Designing a minibinder against a YdhG-like protein

The target is a YdhG-like domain-containing protein from Bacteroidota.

Target sequence: MPSKKPANIDEYIADFPAETQALLEQMRATIKNAVPDAHETISYGMPAFKLNSVSIWFAAYKKHIGLYPMYGMDKFKDEMEQYRGKGTKDTLQFTYDKPLPLELIAKIVKYKMEKGQS

Starting binder sequence: MEKLIATRELKSKKSGKTATAEIFYDEKTNITRARLRYRDKKGELQEYEMEIPGVSEDIINFLYDLSKIYLEDD

Structure prediction before any mutation:
Amino acid sequence: MPSKKPANIDEYIADFPAETQALLEQMRATIKNAVPDAHETISYGMPAFKLNSVSIWFAAYKKHIGLYPMYGMDKFKDEMEQYRGKGTKDTLQFTYDKPLPLELIAKIVKYKMEKGQS
Amino acid sequence: MEKLIATRELKSKKSGKTATAEIFYDEKTNITRARLRYRDKKGELQEYEMEIPGVSEDIINFLYDLSKIYLEDD
Repeated sequence: MPSKKPANIDEYIADFPAETQALLEQMRATIKNAVPDAHETISYGMPAFKLNSVSIWFAAYKKHIGLYPMYGMDKFKDEMEQYRGKGTKDTLQFTYDKPLPLELIAKIVKYKMEKGQS
Repeated sequence: MEKLIATRELKSKKSGKTATAEIFYDEKTNITRARLRYRDKKGELQEYEMEIPGVSEDIINFLYDLSKIYLEDD
């Protein structure tokens, strides 16, 4: 089986078409810049950033990039609503027909990982 | 038409509440979905659903971990 279990985020990204690779690199860089102390790794076969006991994951799928977990984010509810799948409380889905909302992603990831420290 | 493919009993370390995470897979859409149901402190039924494209042991275990995180959140 081709690299369904990548050893690192570079290997994960390499298996995708170039356009998807660019989006995954944007997501990766945005998270890294927002939370520079977070450790980048692979978890459950997908990219993850971890800081102490808090983890976030992202992955590319056929129609979107998903960002997990994203529940309990009432502060950003209005901004996040357009990226929720139907009935999804724990996921943001960024479809490929639009650019990634990098400023929003930075804000929510920073909030989630820094709030989990206190 | 989705089918139930796995379940796990979860217990909150914080509150001691238990819940069953149910994992469904729909072959038509290739989406795996978790459903978590429990009664809150007021006795009201809470129901949460999480989904991810694809199916694998990693996906199932991921959804269990997410369900557990959600159950621990108050």

All structures here are computer models, and every effect on binding is predicted from them rather than measured.

Design 1. Under F62K, the interface with the target is predicted to become far weaker than in the starting binder, which is the reference until a design improves on it. F62 lies on the binder's first helix and rests its ring against target residues Y44, M46, W57 and Y68. With lysine there, no reliable binding arrangement emerges. Three aromatic rings and a methionine make a largely nonpolar site, which probably offers a charged amine too little in exchange for the water it must shed.

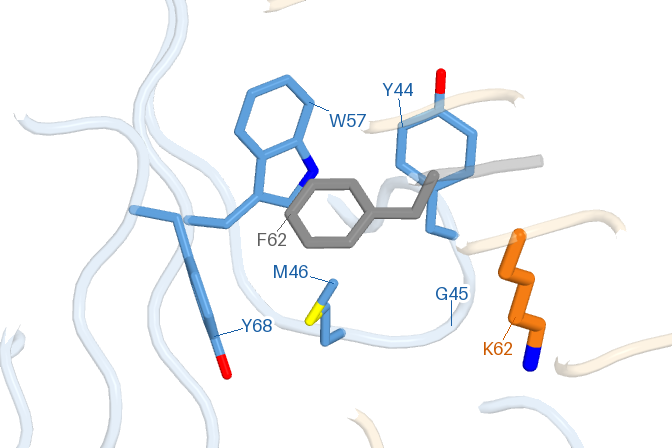
F62K beside target residues Y44, M46, W57 and Y68, with the old side chain in gray, the new one in orange and the target's residues in blue. Only one of the repeated predictions is pictured each time, with dashes for its possible hydrogen bonds; the discussion ignores those that don't recur across predictions.

Design 2. The E51N+L66W variant is predicted to be a much worse binder than the reference. E51, on the binder's fourth strand, only grazes the target around Y68 and T88, while L66 on the helix lies against the target's W57, Y68 and P69. The variant cannot be placed on the target with confidence. Tryptophan may be too bulky for the space that leucine fills, but the two replacements come together and neither can be blamed alone.

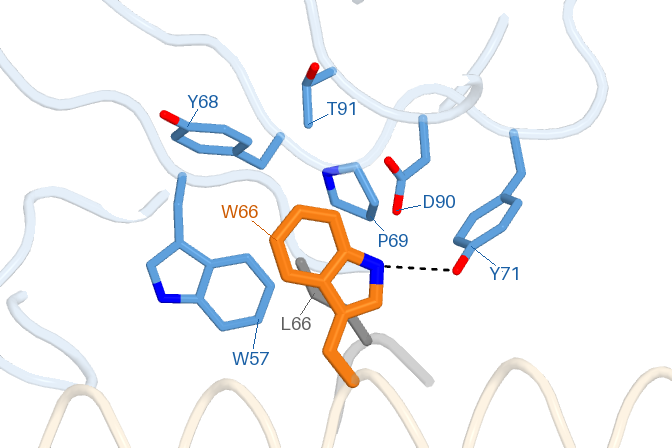
L66W with target residues W57, Y68, P69, Y71, D90 and T91.

Design 3. F62M yields a binder that is expected to grip the target less firmly than the reference. Methionine reaches the same target residues as phenylalanine (Y44, M46, W57 and Y68), although the binder's L66 loses touch with target Y68. Keeping the position nonpolar thus preserves the docking, at a cost. A flexible chain presumably fits among these rings less well than a flat, rigid ring does.

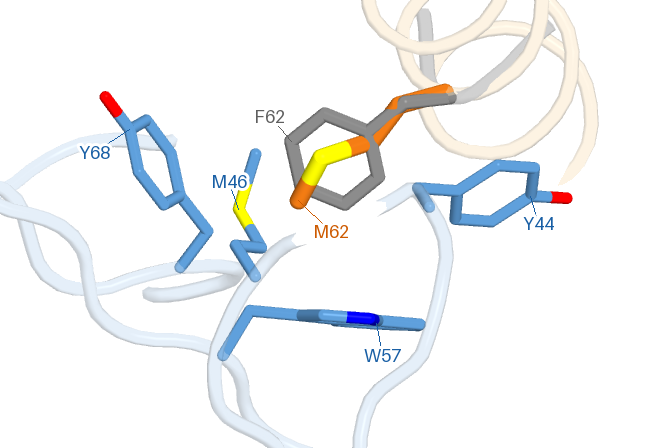
F62M among target residues Y44, M46, W57 and Y68.

Design 4. Under L66T, the modelled interface becomes stronger. Leucine lay against the target's W57, Y68 and P69, whereas the smaller threonine only brushes W57. The gains appear on the binder's fourth strand: Y48 meets target Y71, M50 meets target Y68, and E49 forms a backbone-to-backbone hydrogen bond with target D90. A smaller side chain on the helix may let the strand settle closer to the target, so that giving up local contact improves the whole interface. L66T is carried forward, and this design becomes the reference.

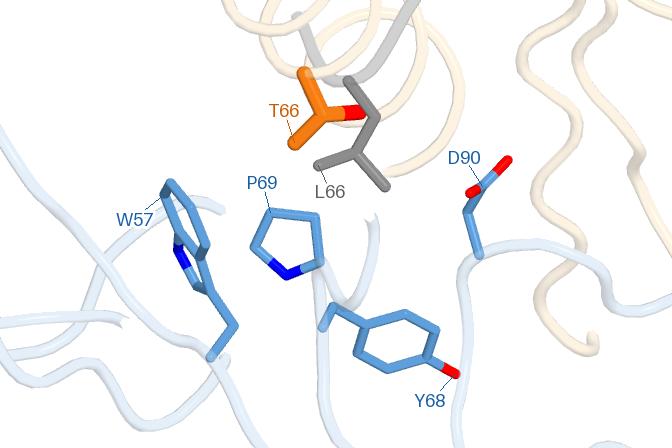
L66T with target residues W57, Y68, P69 and D90.

Design 5. The P53L variant is computed to be a far worse binder than the reference. Proline, on the binder's fourth strand, touches the target's Y61 and H64, and leucine keeps only Y61. Further along the strand, Y48 parts from target Y71 and E49 loses its backbone hydrogen bonds to target D90. Proline restricts the backbone as well as offering a compact nonpolar surface, and these distant losses suggest that it helps hold the strand in position.

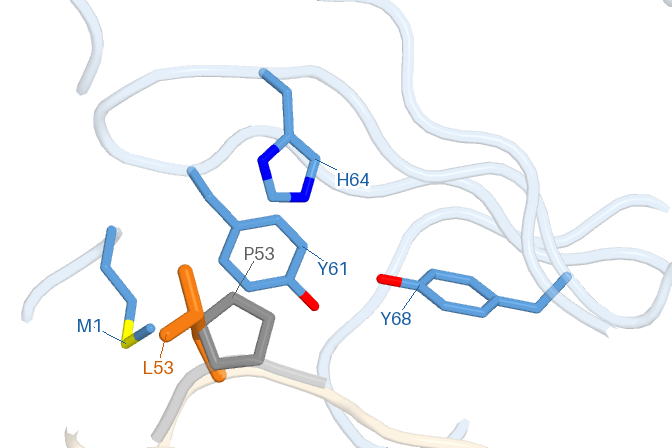
P53L near target residues Y61, H64 and Y68.

Design 6. I52V+F62R yields a binder with a much looser predicted grip on the target. In the reference, I52 on the binder's strand lies against target Y61 and Y68, and F62 fills the neighboring aromatic site. The variant has no dependable docked structure. Valine removes a little nonpolar surface, while arginine brings a charge to the place where lysine fared badly. That precedent makes F62R the likelier cause, though the effect of I52V is not separated from it.

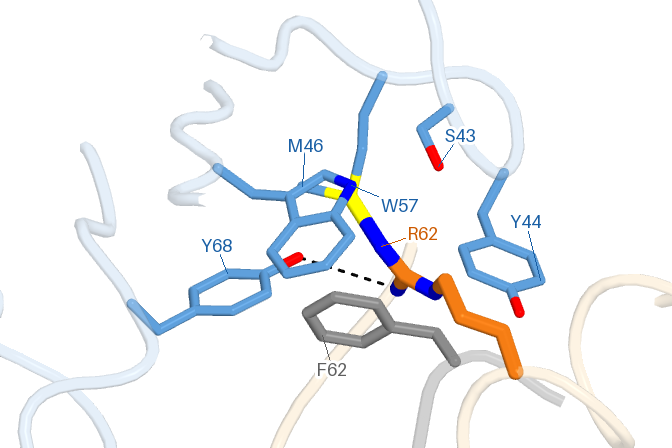
F62R with target residues Y44, M46, W57 and Y68.

Design 7. Under I69V, the predicted interface is neither stronger nor weaker. In the reference, this residue of the binder's helix makes only glancing contact with target Y71, and valine does the same. The binder's I52 picks up a contact with target M46, without a clear benefit. Position 69 appears peripheral enough to spare a methyl group. The reference keeps its isoleucine.

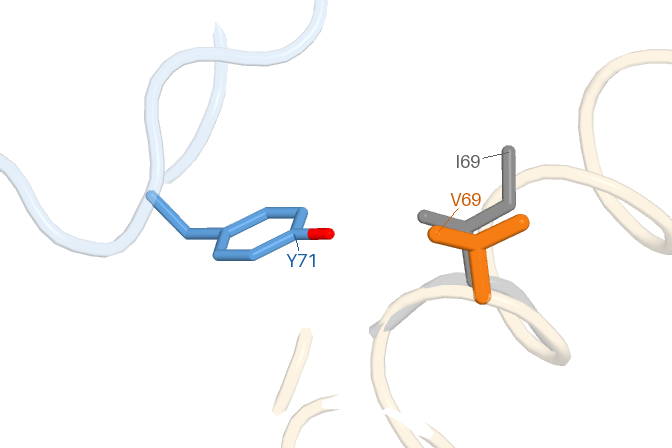
I69V beside target residue Y71.

Design 8. The D65I variant is expected to be a worse binder than the reference. D65, on the binder's helix, both lies against target Y44 and forms a hydrogen bond with it. Isoleucine keeps the contact but has no polar group for the bond. Elsewhere in the binder, M50 gains target D90 and I69 gains target Y71, but Y48 loses Y71 and E49 loses its backbone pairing with D90. The target's Y44 seems to be better served here by a hydrogen-bond partner than by added nonpolar surface.

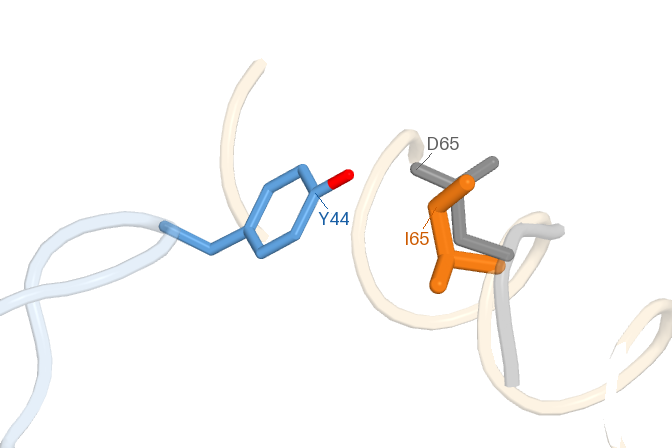
D65I beside target residue Y44.

Design 9. I52W yields a binder that is predicted to hold the target far less firmly than the reference. Isoleucine fits against the target's Y61 and Y68, but with tryptophan the model finds no convincing complex. Both side chains are hydrophobic, so size and shape are the likely difficulty. A rigid double ring at this point on the strand may keep the two surfaces from closing.

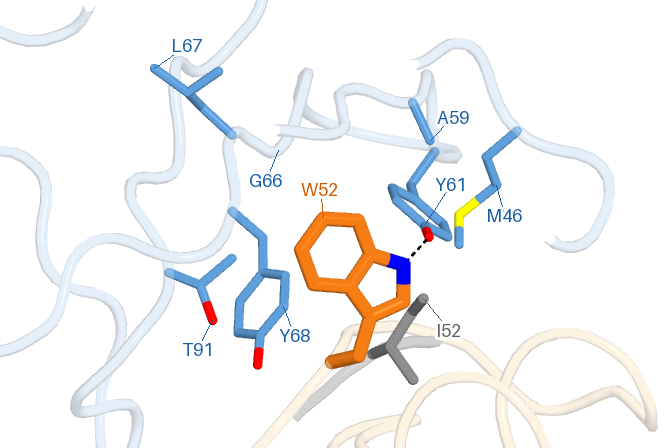
I52W with target residues including M46, Y61, Y68 and T91.

Design 10. Under F62T, the computed interface becomes much weaker. Phenylalanine spans the target's Y44, M46, W57 and Y68, and with threonine in its place the binder's position becomes uncertain. Threonine is short and partly polar, and would probably leave much of this site empty. The same residue that helps at binder position 66 is therefore a poor choice one helical turn away.

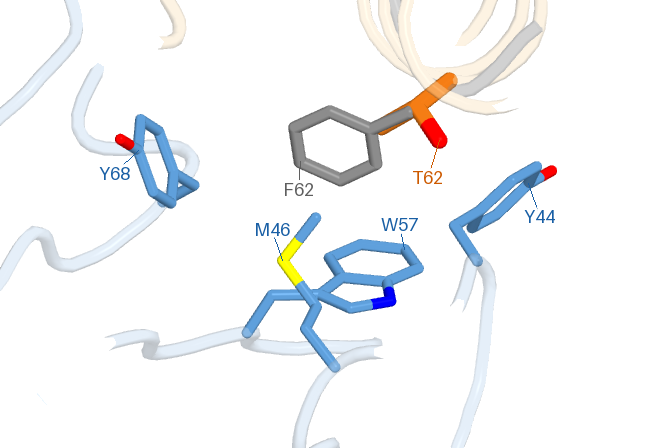
F62T, laid onto the earlier design's pose, with target residues Y44, M46, W57 and Y68.

Design 11. The F62E variant is likewise predicted to be a far worse binder than the reference. Glutamate replaces the ring that lay against target Y44, M46, W57 and Y68, and no trustworthy docking results. Negative charge thus fares as poorly as positive charge. Taken together, the variants at binder position 62 suggest that the site needs nonpolar bulk, and prefers an aromatic ring to a flexible chain.

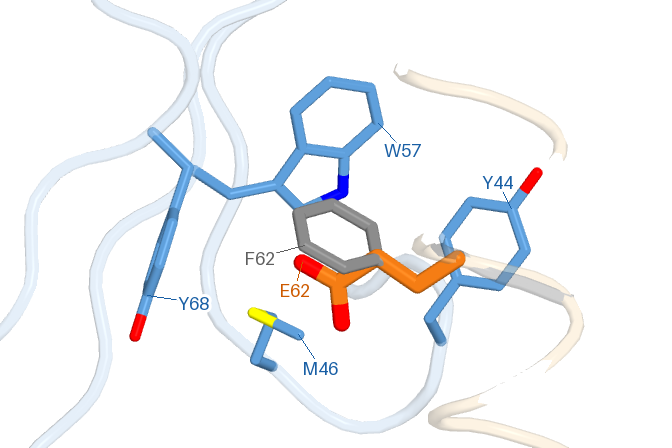
F62E, laid onto the earlier design's pose, with target residues Y44, M46, W57 and Y68.

Design 12. M50I+E51A yields a binder that is expected to grip the target more firmly than the reference. Both positions are on the binder's fourth strand. M50 touched target Y68 and P69, and isoleucine keeps these while adding D90 and T91. Alanine retains the contact that E51 made with target T88, and its backbone now forms hydrogen bonds to target Y68 and T88. In addition, the backbone of binder E47 bonds to target K89, binder E49 meets target G87, and binder I52 meets target M46.

Isoleucine favors strand geometry, and alanine removes a long, charged side chain next to the target's loop from G87 to T91. Either could let the strand lie closer to that loop, so the credit belongs to the pair. Both join L66T in the new reference.

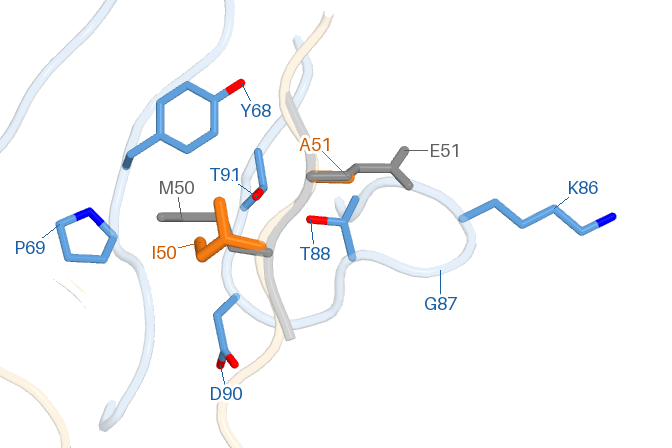
M50I+E51A with target residues Y68, P69, G87, T88, D90 and T91.

Design 13. Under Y70V, the interface is predicted to become far weaker. Y70, on the binder's helix, lies against target Y71, whereas valine makes no lasting contact with the target. The binder also shifts, and its strand residues E47, E49 and I50 lose touch with target K89, G87 and P69, respectively. The contact between the two tyrosines probably steadies this end of the interface, and valine appears too short to take it over.

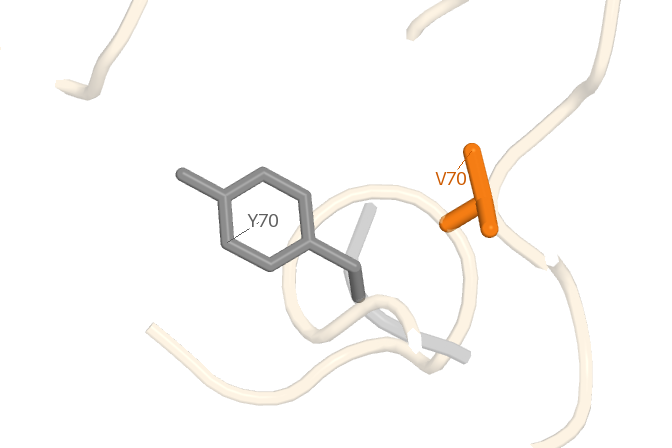
Y70V, with the old binder laid onto the new pose and no target residue close enough to be drawn.

Design 14. The A34G+Y70V variant is modelled as a much worse binder than the reference. A34 sits on the binder's third strand and has no persistent contact with the target, while Y70V again removes the ring that meets target Y71. This time no binding arrangement is well supported. Y70V alone is enough for a large loss, so the result says little about A34G.

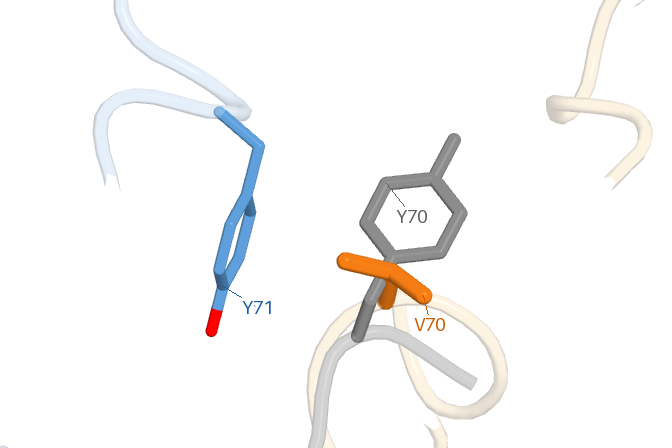
Y70V, from the A34G+Y70V design, beside target residue Y71.

Design 15. Y48Q yields a binder whose predicted grip is less firm than that of the reference. Y48, on the binder's fourth strand, lies against target Y71 and D90. Glutamine keeps Y71 and forms a hydrogen bond with it, but gives up D90. The binder's E49, I50 and T66 gain contacts with target K89, Y71 and P69, respectively. Against this, binder E47 and A51 no longer rest on target K89 and T88, and binder D73 loses its hydrogen bond to target Y71. The new bond may merely displace an existing one, while the broad surface of the ring is lost.

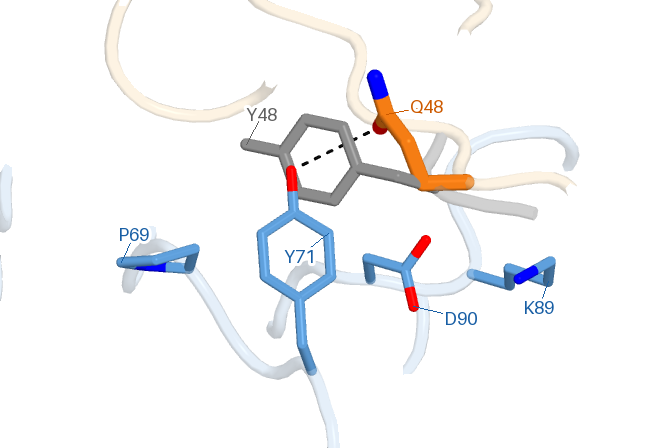
Y48Q with target residues P69, Y71, K89 and D90.

Design 16. Under A34G alone, the computed interface becomes stronger. Neither alanine nor glycine at this position on the binder's third strand stays in contact with the target. Elsewhere, binder Y48 gains target P69 and binder P53 gains target H64, while binder I52 loses target M46. Removing a methyl group may let the binder's own core adjust, but the contacts do not establish a mechanism. The result also points to Y70V as the source of the loss in design 14. A34G is carried into the new reference.

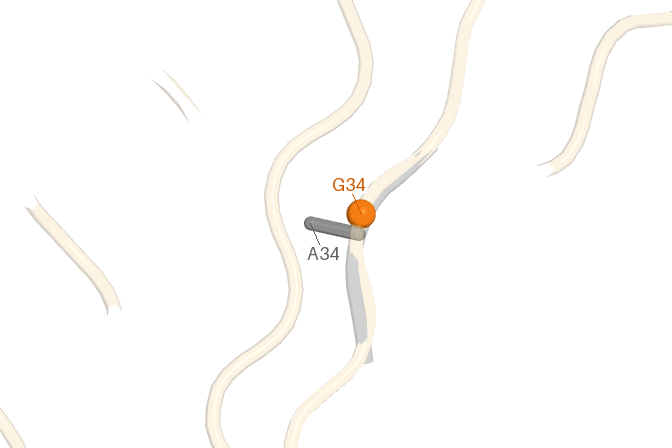
A34G, with no target residue close enough to be drawn.

Design 17. The I50V variant is predicted to be about as good a binder as the reference. Isoleucine on the binder's strand touches target Y68, P69, D90 and T91, and the shorter valine keeps only Y68 and D90. Both side chains are nonpolar and branch close to the backbone, which may matter more here than the extra reach. The reference keeps I50.

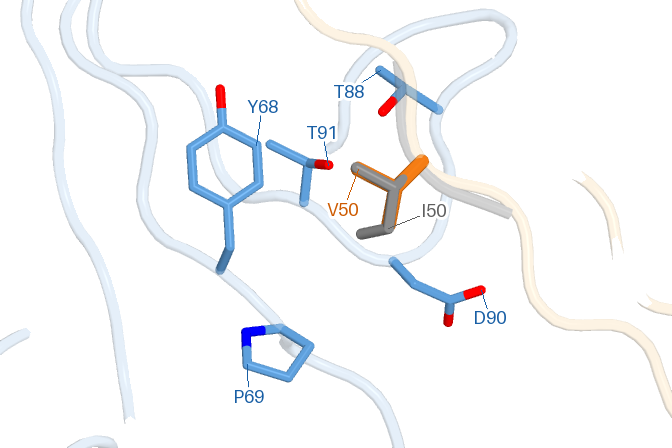
I50V with target residues Y68, P69, T88, D90 and T91.

The best design overall is design 16, which carries A34G+M50I+E51A+L66T. Its interface is modelled with confidence, and it is predicted to bind far better than the starting binder.

Final binder sequence: MEKLIATRELKSKKSGKTATAEIFYDEKTNITRGRLRYRDKKGELQEYEIAIPGVSEDIINFLYDTSKIYLEDD

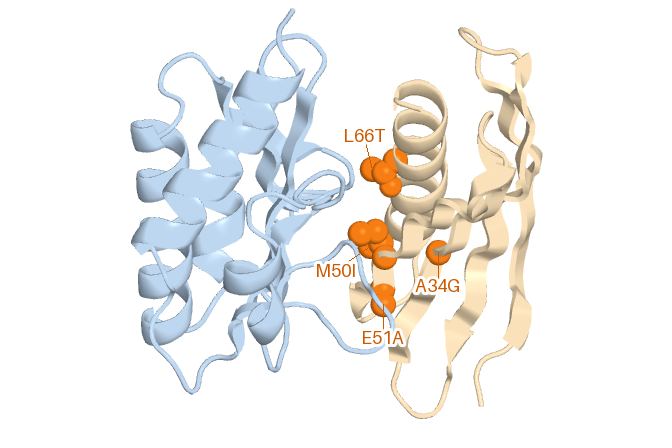
The whole final complex, with the target in pale blue, the binder in pale orange and the side chains that differ from the start as orange spheres.

The predictions favor a binder that meets this target with a helix and a strand side by side. On the helix, they favor phenylalanine at 62 for the target's Y44, M46, W57 and Y68, a hydrogen-bonding aspartate at 65 for target Y44, a small residue such as threonine at 66 beside target W57, and tyrosine at 70 against target Y71. The binder's D58 also forms a salt bridge with target K5, and its D73 bonds to target Y71, though neither is tested by replacement.

On the strand, they favor tyrosine at 48, isoleucine or valine at 50, alanine at 51 (tested only together with I50), isoleucine at 52 and proline at 53. In this arrangement the backbone of binder residues 47, 49 and 51 forms hydrogen bonds with the target's T88 to D90, while I52 and P53 cover target Y61. Away from the interface, glycine is preferred to alanine at binder position 34. The changes to avoid in the binder are charged or small side chains at 62, tryptophan at 52 and possibly at 66, loss of the hydrogen bond at 65, and removal of the rings at 48, 53 and 70.